The target is bacterial sporulation initiation phosphotransferase F.

Target sequence: MADKKVLIVDDEENIRLLYKDAFEEDGYKVAISDGSEPILEVLDRESPDVVVLDIRLNQKLTGLDLLQDIRTTNSTLPVILSTAYDSFQHDMKSIAADCYVVKSVDLTELKAKVASFFE

Starting antibody Fv, numbered sequentially along each chain: VH: QVQLVQSGAEVKKPGSSVKVSCKASGYTGTSMFISWVRQAPGQGLEYLGIIWVFFGKANYNEKFKGRVTITADKSTSTAYMELSSLRSEDTAVYYCARVPLFASSDENGIYVWGQGTMVTVSS VL: DVVMTQSPLSLPVTLGQPASISCRSSQSLVDSEGYNALYWFQQRPGQSPRRLIYEASNLDSGVPDRFSGSGSGTDFTLKISRVEAEDVGVYYCMQQYDILQTFGQGTKLEIK

The predicted pose of the binder on its target:
């Protein structure tokens, strides 16, 4: 937790602020992105230890596109997919093999998943 | 524009296997999911499975109990469907389709079908 | 499995008259964002299917506006306000609420 950096990628400002505040309270450093900047440039600049990545970003890009980009250069960086789709989350586990969380104002599960990568 | 071109028709004997290819063209820079659907003569549409081409990860309709294998070659943007232990009731047109993550009328949200591949299983 | 049930399975229609096709799912197709994961496809004789309607009511690009979709949850309807000769074919509803896609049985539209 100390010295760990979480990158939040979400196109909704309220979600970015909510998550930033919550993770800073837990002692993380937090970087944010609205998904408009190339993800590999953000990673190079911010050097996060874990990425929380919204699946539905904007008309042109999804979080799955960004995950594909991340995996071209970094096969081990933890990525948590955040989604509003309960059924699709189950199917993403069978396809993508990365950890994911249902998007919620209750951050208990998300915080637990993030912490799990550092223990 | 996205196009899906499938391999040609096949005639097979019971107990053998068939592998159908589906090559995507005009498609770059976005996630590609290819599903496989079949249609027996005079019948409706039946889903076989789907693959996320980039990662080569597939999910299957359990009805086929491991007879279906779906694979991909991301370097050629080609998906493959192999059906083993063929039976006469597997005679069908086999379609591939590009499935968007989020539906829309935009290029990234369209649902595109291949031309179909007739597979005939006769004894 | 999500079971999709279409009615009618055979639909003879007089040219220029309206047509209506019902689709019912065995469970709600409304996702957590309020969208219906329900889609309508048309298959003309000898052709691959094409999507007409996405998310229950949105008309796909290039589809004539005489087609419309409605409904939510478990009950959905495809309507053609004035059937034309080119509308002959089989119509399928499909759900994509989960990864196991399932189709209705199909409704064969014919001109009587």
């Amino acid at each position: 937790m100390a010295d760990k950096k979480v990158l939040i990628v979400d196109d909704e400002e309220n979600i970015r602020l909510l998550y930033k505040d919550a993770f800073e309270e837990d002692g993380y450093k937090v970087a944010i992105s609205d998904g408009s900047e190339p993800i590999l440039e953000v990673l190079d600049r911010e050097s996060p230890d874990v990425v929380v990545l919204d699946i539905r970003l904007n008309q042109k890009l999804t979080g799955l596109d960004l995950l594909q980009d991340i995996r071209t250069t970094n096969s081990t960086l933890p990525v948590i997919l955040s989604t509003a789709y309960d059924s699709f989350q189950h199917d993403m586990k069978s396809i993508a093999a990365d950890c994911y969380v249902v998007k919620s104002v209750d951050l208990t599960e998300l915080k637990a998943k993030v912490a799990s990568f550092f223990e | 524009q996205v196009q899906l071109v499938q391999s040609g028709a096949e005639v097979k004997k019971p107990g053998s296997s068939v592998k159908v290819s589906c090559k995507a063209s005009g498609y770059t820079g976005t996630s590609m999911f290819i599903s496989w659907v079949r249609q027996a003569p005079g019948q409706g549409l039946e889903y076989l499975g789907i693959i996320w081409v980039f990662f080569g990860k597939a999910n299957y309709n359990e009805k086929f109990k491991g007879r279906v294998t779906i694979t991909a070659d991301k370097s050629t943007s080609t998906a493959y469907m192999e059906l083993s232990s063929l039976r006469s009731e597997d005679t069908a047109v086999y379609y591939c389709a590009r499935v968007p993550l989020f539906a829309s009328s935009d290029e990234n949200g369209i649902y595109v079908w291949g031309q179909g591949t007739m597979v005939t299983v006769s004894s | 499995d999500v079971v999709m049930t279409q009615s009618p399975l055979s639909l003879p229609v007089t040219l220029g008259q309206p047509a209506s096709i019902s689709c019912r799912s065995s469970q709600s197709l409304v996702d957590s964002e309020g969208y219906n994961a329900l889609y309508w496809f048309q298959q003309r004789p000898g052709q691959s299917p094409r999507r007409l309607i996405y998310e229950a009511s949105n008309l796909d690009s290039g589809v004539p506006d005489r087609f419309s979709g409605s409904g939510s949850g478990t009950d959905f309807t495809l309507k053609i306000s004035r059937v034309e000769a080119e509308d002959v074919g089989v119509y399928y509803c499909m759900q994509q609420y989960d990864i196991l896609q399932t189709f209705g049985q199909g409704t064969k539209l014919e001109i009587k």

Nothing here has been tested experimentally; structures and outcomes alike are model predictions.

We begin with H:F55Y/H:F102V, where H: marks the heavy chain, L: marks the light chain, and target residues have no prefix. Following these substitutions, the antibody is predicted to bind far more weakly. In the starting design, our parent, H:Phe55 in CDR-H2 lies against Arg71, and H:Phe102 in CDR-H3 nestles among Ile55, Arg56, Thr62 and Tyr85. Valine probably cannot span that space, but the variant has no reliable pose, and the tyrosine may share the blame. We keep the parent.

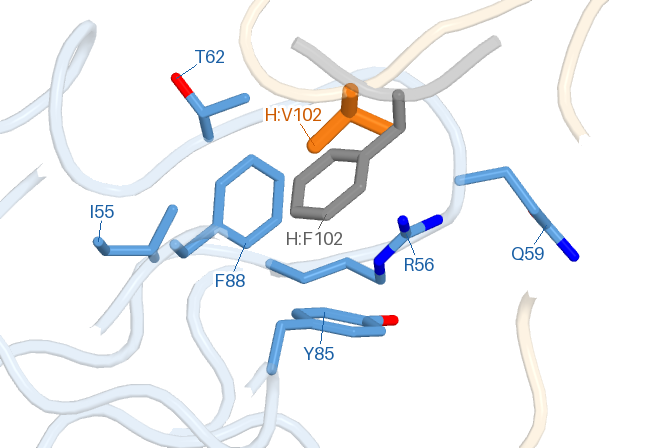
H:F102V near Ile55, Arg56, Thr62 and Tyr85, with the old side chain gray, the new one orange and target residues blue. Throughout, dashed lines are the polar contacts of just the one model drawn; a bond that most other predictions lack is treated as absent in the text.

For H:F54Q/L:Y35S, the model's output is severely impaired binding. H:Phe54 in CDR-H2 rests on the helical residues Gln68 and Thr72, while L:Tyr35 in CDR-L1 only grazes Arg56 and Tyr85. The variant cannot be placed confidently, so we can only infer that polar side chains are poor stand-ins for one or both rings.

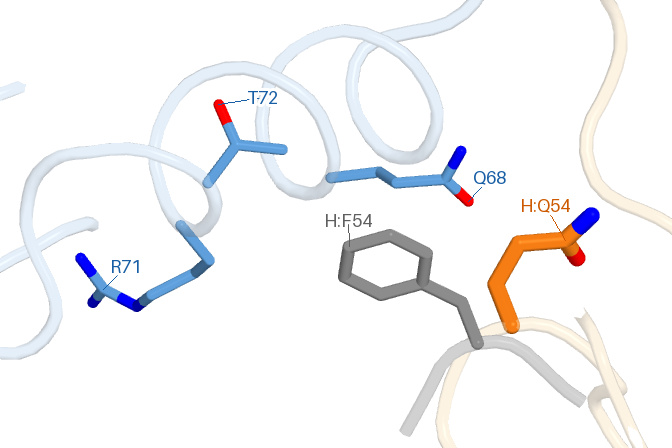
H:F54Q beside target residues Gln68, Arg71 and Thr72.

Give the parent H:I50P/H:N59R, and it is expected to bind far less readily. In CDR-H2, H:Ile50 has no lasting target contact and H:Asn59 just brushes Ser94 and Ile95, so contacts explain little. No dependable pose emerges; perhaps proline distorts the strand leading to H:Trp52, or arginine crowds the interface.

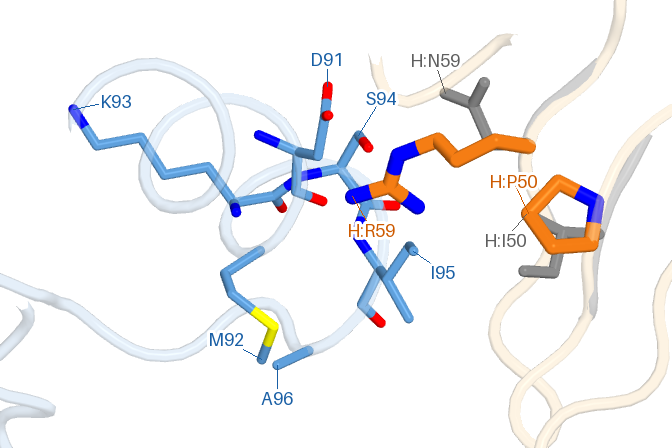
H:I50P/H:N59R laid onto the parent's pose, with the target stretch from Asp91 to Ala96.

Following L:A37Y/L:D98T, the antibody is predicted to bind more strongly. In CDR-L1, tyrosine just reaches Arg56, where alanine made no steady contact. In CDR-L3, threonine skims Ser87 as aspartate did. Added reach, or one less negative charge near Asp91, may help. Yet L:Glu33 loses its salt bridge to Arg56 and approaches the like-charged Glu12, so the contacts do not fully explain the gain. This variant becomes the parent.

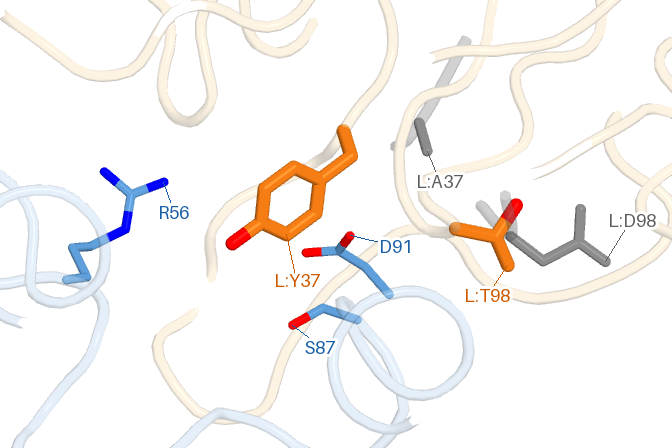
L:A37Y/L:D98T with target residues Arg56, Ser87 and Asp91.

For H:M32L/H:S104V, the model reports improved binding. Neither old residue touches the target consistently. Now H:Leu32 in CDR-H1 grazes Gln68, and H:Val104 in CDR-H3 leans on Gln59. Elsewhere, H:Phe102 gains packing against Leu64, H:Asp106 against Lys60, and L:Tyr37 against Arg56. The pair seems to seat the antibody more snugly along this target loop, and we carry both forward.

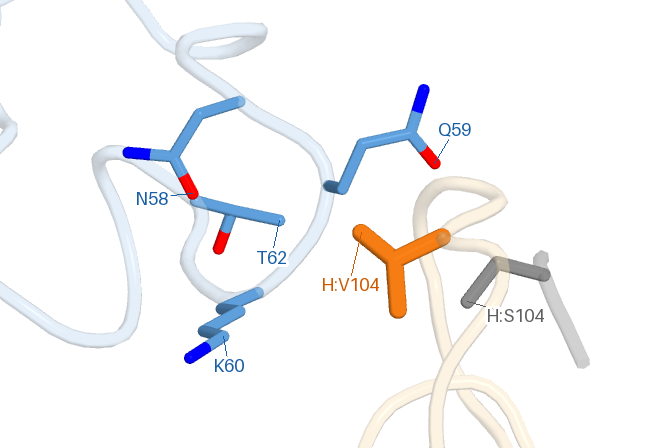
H:S104V near Asn58, Gln59, Lys60 and Thr62, with the old binder laid onto the new pose.

With H:F33L/H:L101D in place, the antibody is expected to bind much less readily. H:Phe33 in CDR-H1 and H:Leu101 in CDR-H3 both press against Leu64 in the parent. We have no trustworthy pose for the variant, but burying a carboxylate against leucine is generally costly, and losing the ring may add to the damage.

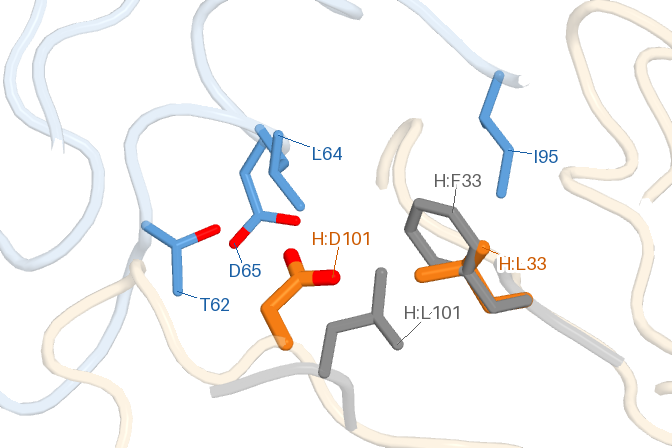
H:F33L/H:L101D laid onto the parent's pose, near Thr62, Leu64, Asp65 and Ile95.

Following H:W52Y/H:D106S, predicted binding is far weaker. H:Trp52 in CDR-H2 does two jobs: it covers Leu64, Leu67, Met92 and Ile95, and it hydrogen-bonds to Gln68. Tyrosine keeps that bond and adds one to the Leu64 backbone, but loses the packing. In CDR-H3, H:Ser106 trades packing against Lys60 for a hydrogen bond to its backbone. H:Phe102 also lets go of Leu64, and L:Tyr37 no longer packs against Arg56. Extra hydrogen bonds apparently cannot repay the lost nonpolar contact.

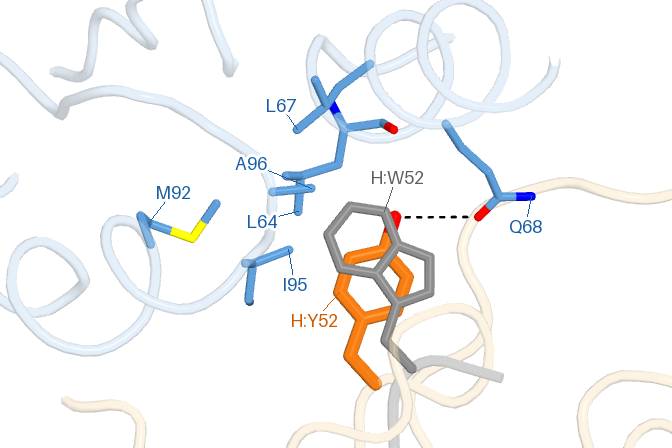
H:W52Y among target residues Leu64, Leu67, Gln68, Met92 and Ile95.

The model's output for H:W52K/H:V104P is greatly impaired binding. In the parent, these positions meet that hydrophobic patch and Gln59, respectively; in the variant, their placement is uncertain. Lysine would bring a charge into greasy surroundings, and proline could bend CDR-H3, so either might be responsible.

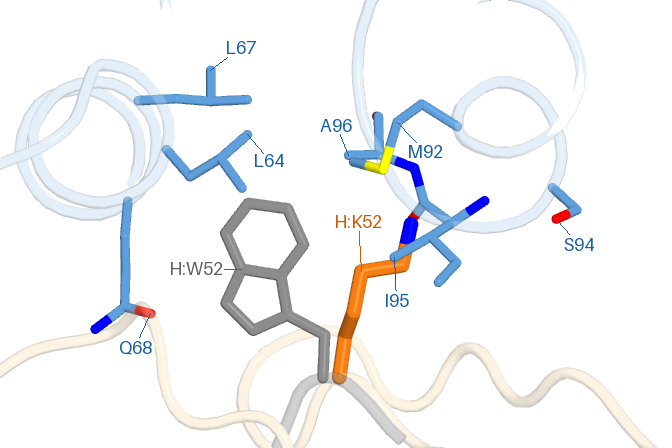
H:W52K laid onto the parent's pose, facing Leu64, Leu67, Gln68, Met92 and Ile95.

Introduce H:W52Y/H:F102G, and the antibody is predicted to bind far less readily. Besides shrinking the tryptophan, this removes the ring that the parent sets against Ile55, Arg56, Leu64, Tyr85 and Phe88. The model settles on no convincing complex, plausibly because glycine leaves a cavity and loosens the loop while tyrosine covers less of the neighboring patch.

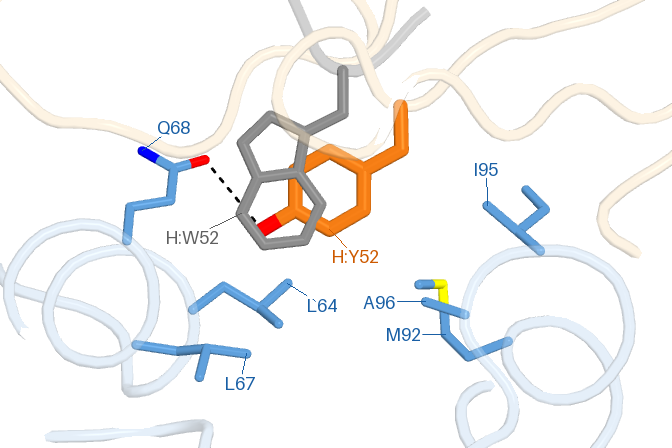
H:W52Y with Leu64, Leu67, Gln68, Met92, Ile95 and Ala96 of the target.

Following H:K57R/L:I99L, computed binding is stronger. Both residues keep their partners: arginine in CDR-H2 lies on Ile95 as lysine did, and leucine in CDR-L3 retains the packing and backbone hydrogen bond with Asp91. What is new is a backbone hydrogen bond from L:Tyr97 to Tyr85. A subtle change in fit may be the cause, though we cannot credit either substitution alone. Both enter the parent.

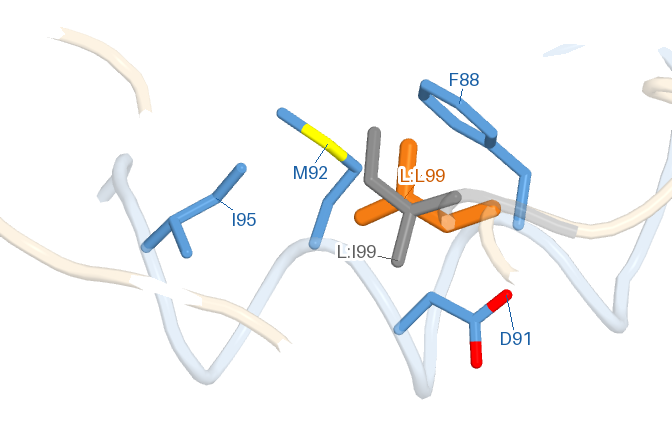
L:I99L beside target residues Phe88, Asp91, Met92 and Ile95.

For H:W52Y/H:R57L, the model returns sharply impaired binding. Leucine preserves the contact with Ile95, although it gives up a positive charge. Tyrosine bonds to Gln68 and the Leu64 backbone and touches Ile95, but forfeits tryptophan's packing against Leu64, Leu67, Met92 and Ala96. H:Leu101 also slips off Leu64, and L:Asp31 off Tyr85. Again, poorer hydrophobic coverage is the likely problem.

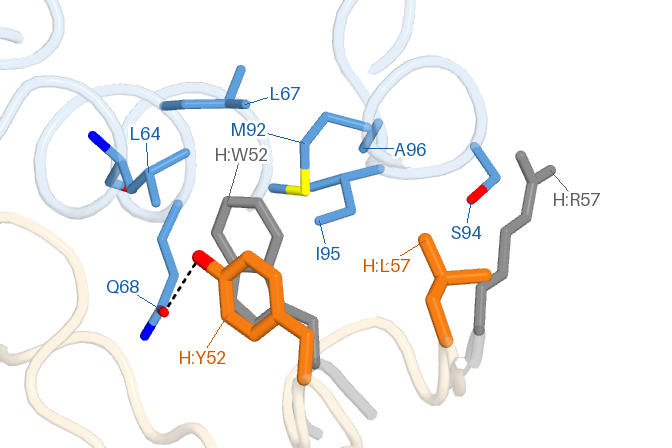
H:W52Y/H:R57L with target residues Leu64, Leu67, Gln68, Met92, Ile95 and Ala96.

Carrying H:S31R/H:F54L, the antibody is expected to bind much less readily. H:Ser31 in CDR-H1 holds Asp65 through both backbone and side-chain hydrogen bonds. Arginine replaces these with a salt bridge, bonds to Thr62, and lies against Leu64 and Asp65. That sounds attractive, but H:Leu54 reaches only Gln68, whereas phenylalanine also covered Arg71 and Thr72. H:Trp52 exchanges packing on Met92 for Gln68, L:Asp31 leaves Tyr85, and L:Leu99 loses its bond to Asp91. These scattered losses seem to outweigh the salt bridge.

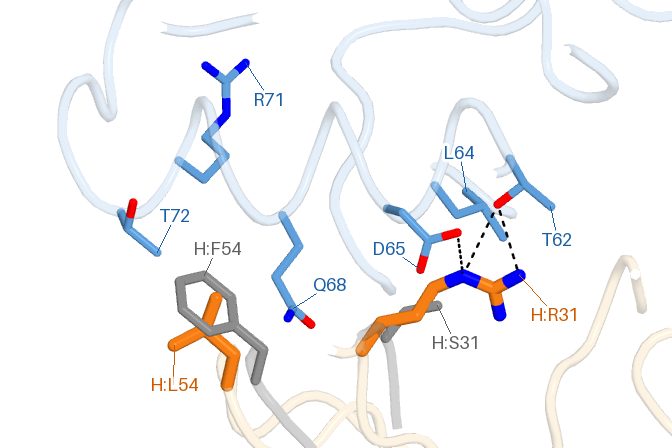
H:S31R/H:F54L along target residues Thr62, Leu64, Asp65, Gln68, Arg71 and Thr72.

Following H:R57K/L:Y97F, the antibody is predicted to bind about as strongly as before. Lysine still meets Ile95. In CDR-L3, phenylalanine keeps the packing against Tyr85 and adds Ser87, while the backbone hydrogen bond moves from Tyr85 to Ser87. The tyrosine hydroxyl looks dispensable, unless the two substitutions offset each other. The parent stays.

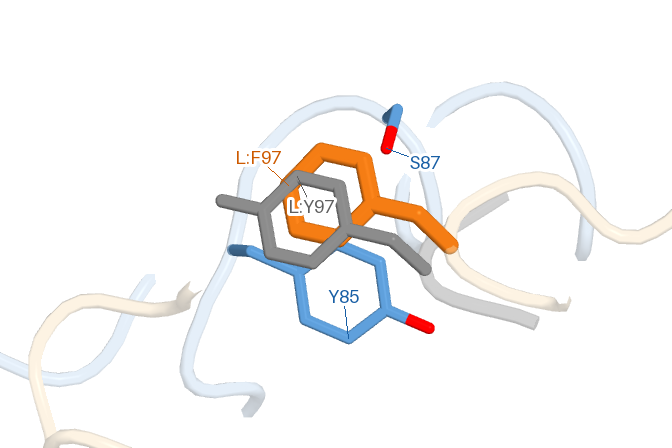
L:Y97F beside target residues Tyr85 and Ser87.

Put in H:W52A/L:Y97R, and the modelled antibody binds far less readily. Alanine can supply neither tryptophan's broad nonpolar face nor its bond to Gln68, and arginine replaces the ring resting on Tyr85 with a flexible, charged chain. Without a credible pose, these remain likely explanations only.

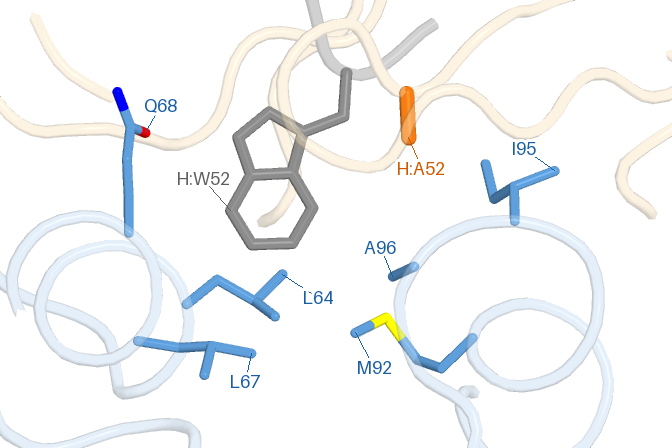
H:W52A facing target residues Leu64, Leu67, Gln68, Met92, Ile95 and Ala96.

So our best design combines H:M32L/H:K57R/H:S104V with L:A37Y/L:D98T/L:I99L. It is predicted to bind far better than the start, and its interface is modelled with confidence.

Final sequence: VH: QVQLVQSGAEVKKPGSSVKVSCKASGYTGTSLFISWVRQAPGQGLEYLGIIWVFFGRANYNEKFKGRVTITADKSTSTAYMELSSLRSEDTAVYYCARVPLFAVSDENGIYVWGQGTMVTVSS VL: DVVMTQSPLSLPVTLGQPASISCRSSQSLVDSEGYNYLYWFQQRPGQSPRRLIYEASNLDSGVPDRFSGSGSGTDFTLKISRVEAEDVGVYYCMQQYTLLQTFGQGTKLEIK

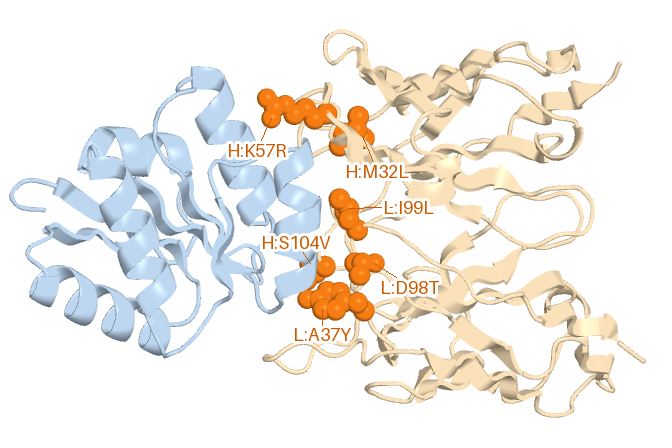
The whole final complex, with the target pale blue, the binder pale orange and side chains that differ from the start as orange spheres.

What, then, does this target want? Remembering that the substitutions came in pairs, the predictions favor large hydrophobic side chains around Leu64. H:Trp52 covers Leu64, Leu67, Met92 and Ala96 while bonding to Gln68, and every variant replacing it fares far worse. H:Phe33, H:Leu101 and H:Phe102 complete that cluster, and the rings of H:Phe54 and H:Phe55 lie along the helix around Arg71.

Around this core, the predictions favor a small hydrogen-bonding residue at H:31 facing Asp65, aliphatic side chains at H:32, H:104 and L:99, a long basic one at H:57 over Ile95, and an aromatic ring at L:97 against Tyr85. They also favor L:Tyr37, which bonds to Arg56, together with a neutral threonine at L:98. In the final model, acidic residues meet the target's basic loop residues: H:Glu107 pairs with Lys60, L:Glu55 with Arg56, and L:Glu33 with Lys103.

The predictions argue against shrinking the core aromatics, putting charges onto the hydrophobic patch, and possibly adding prolines to CDR-H2 or CDR-H3. Above all, they discourage giving up broad nonpolar packing for an extra hydrogen bond or salt bridge.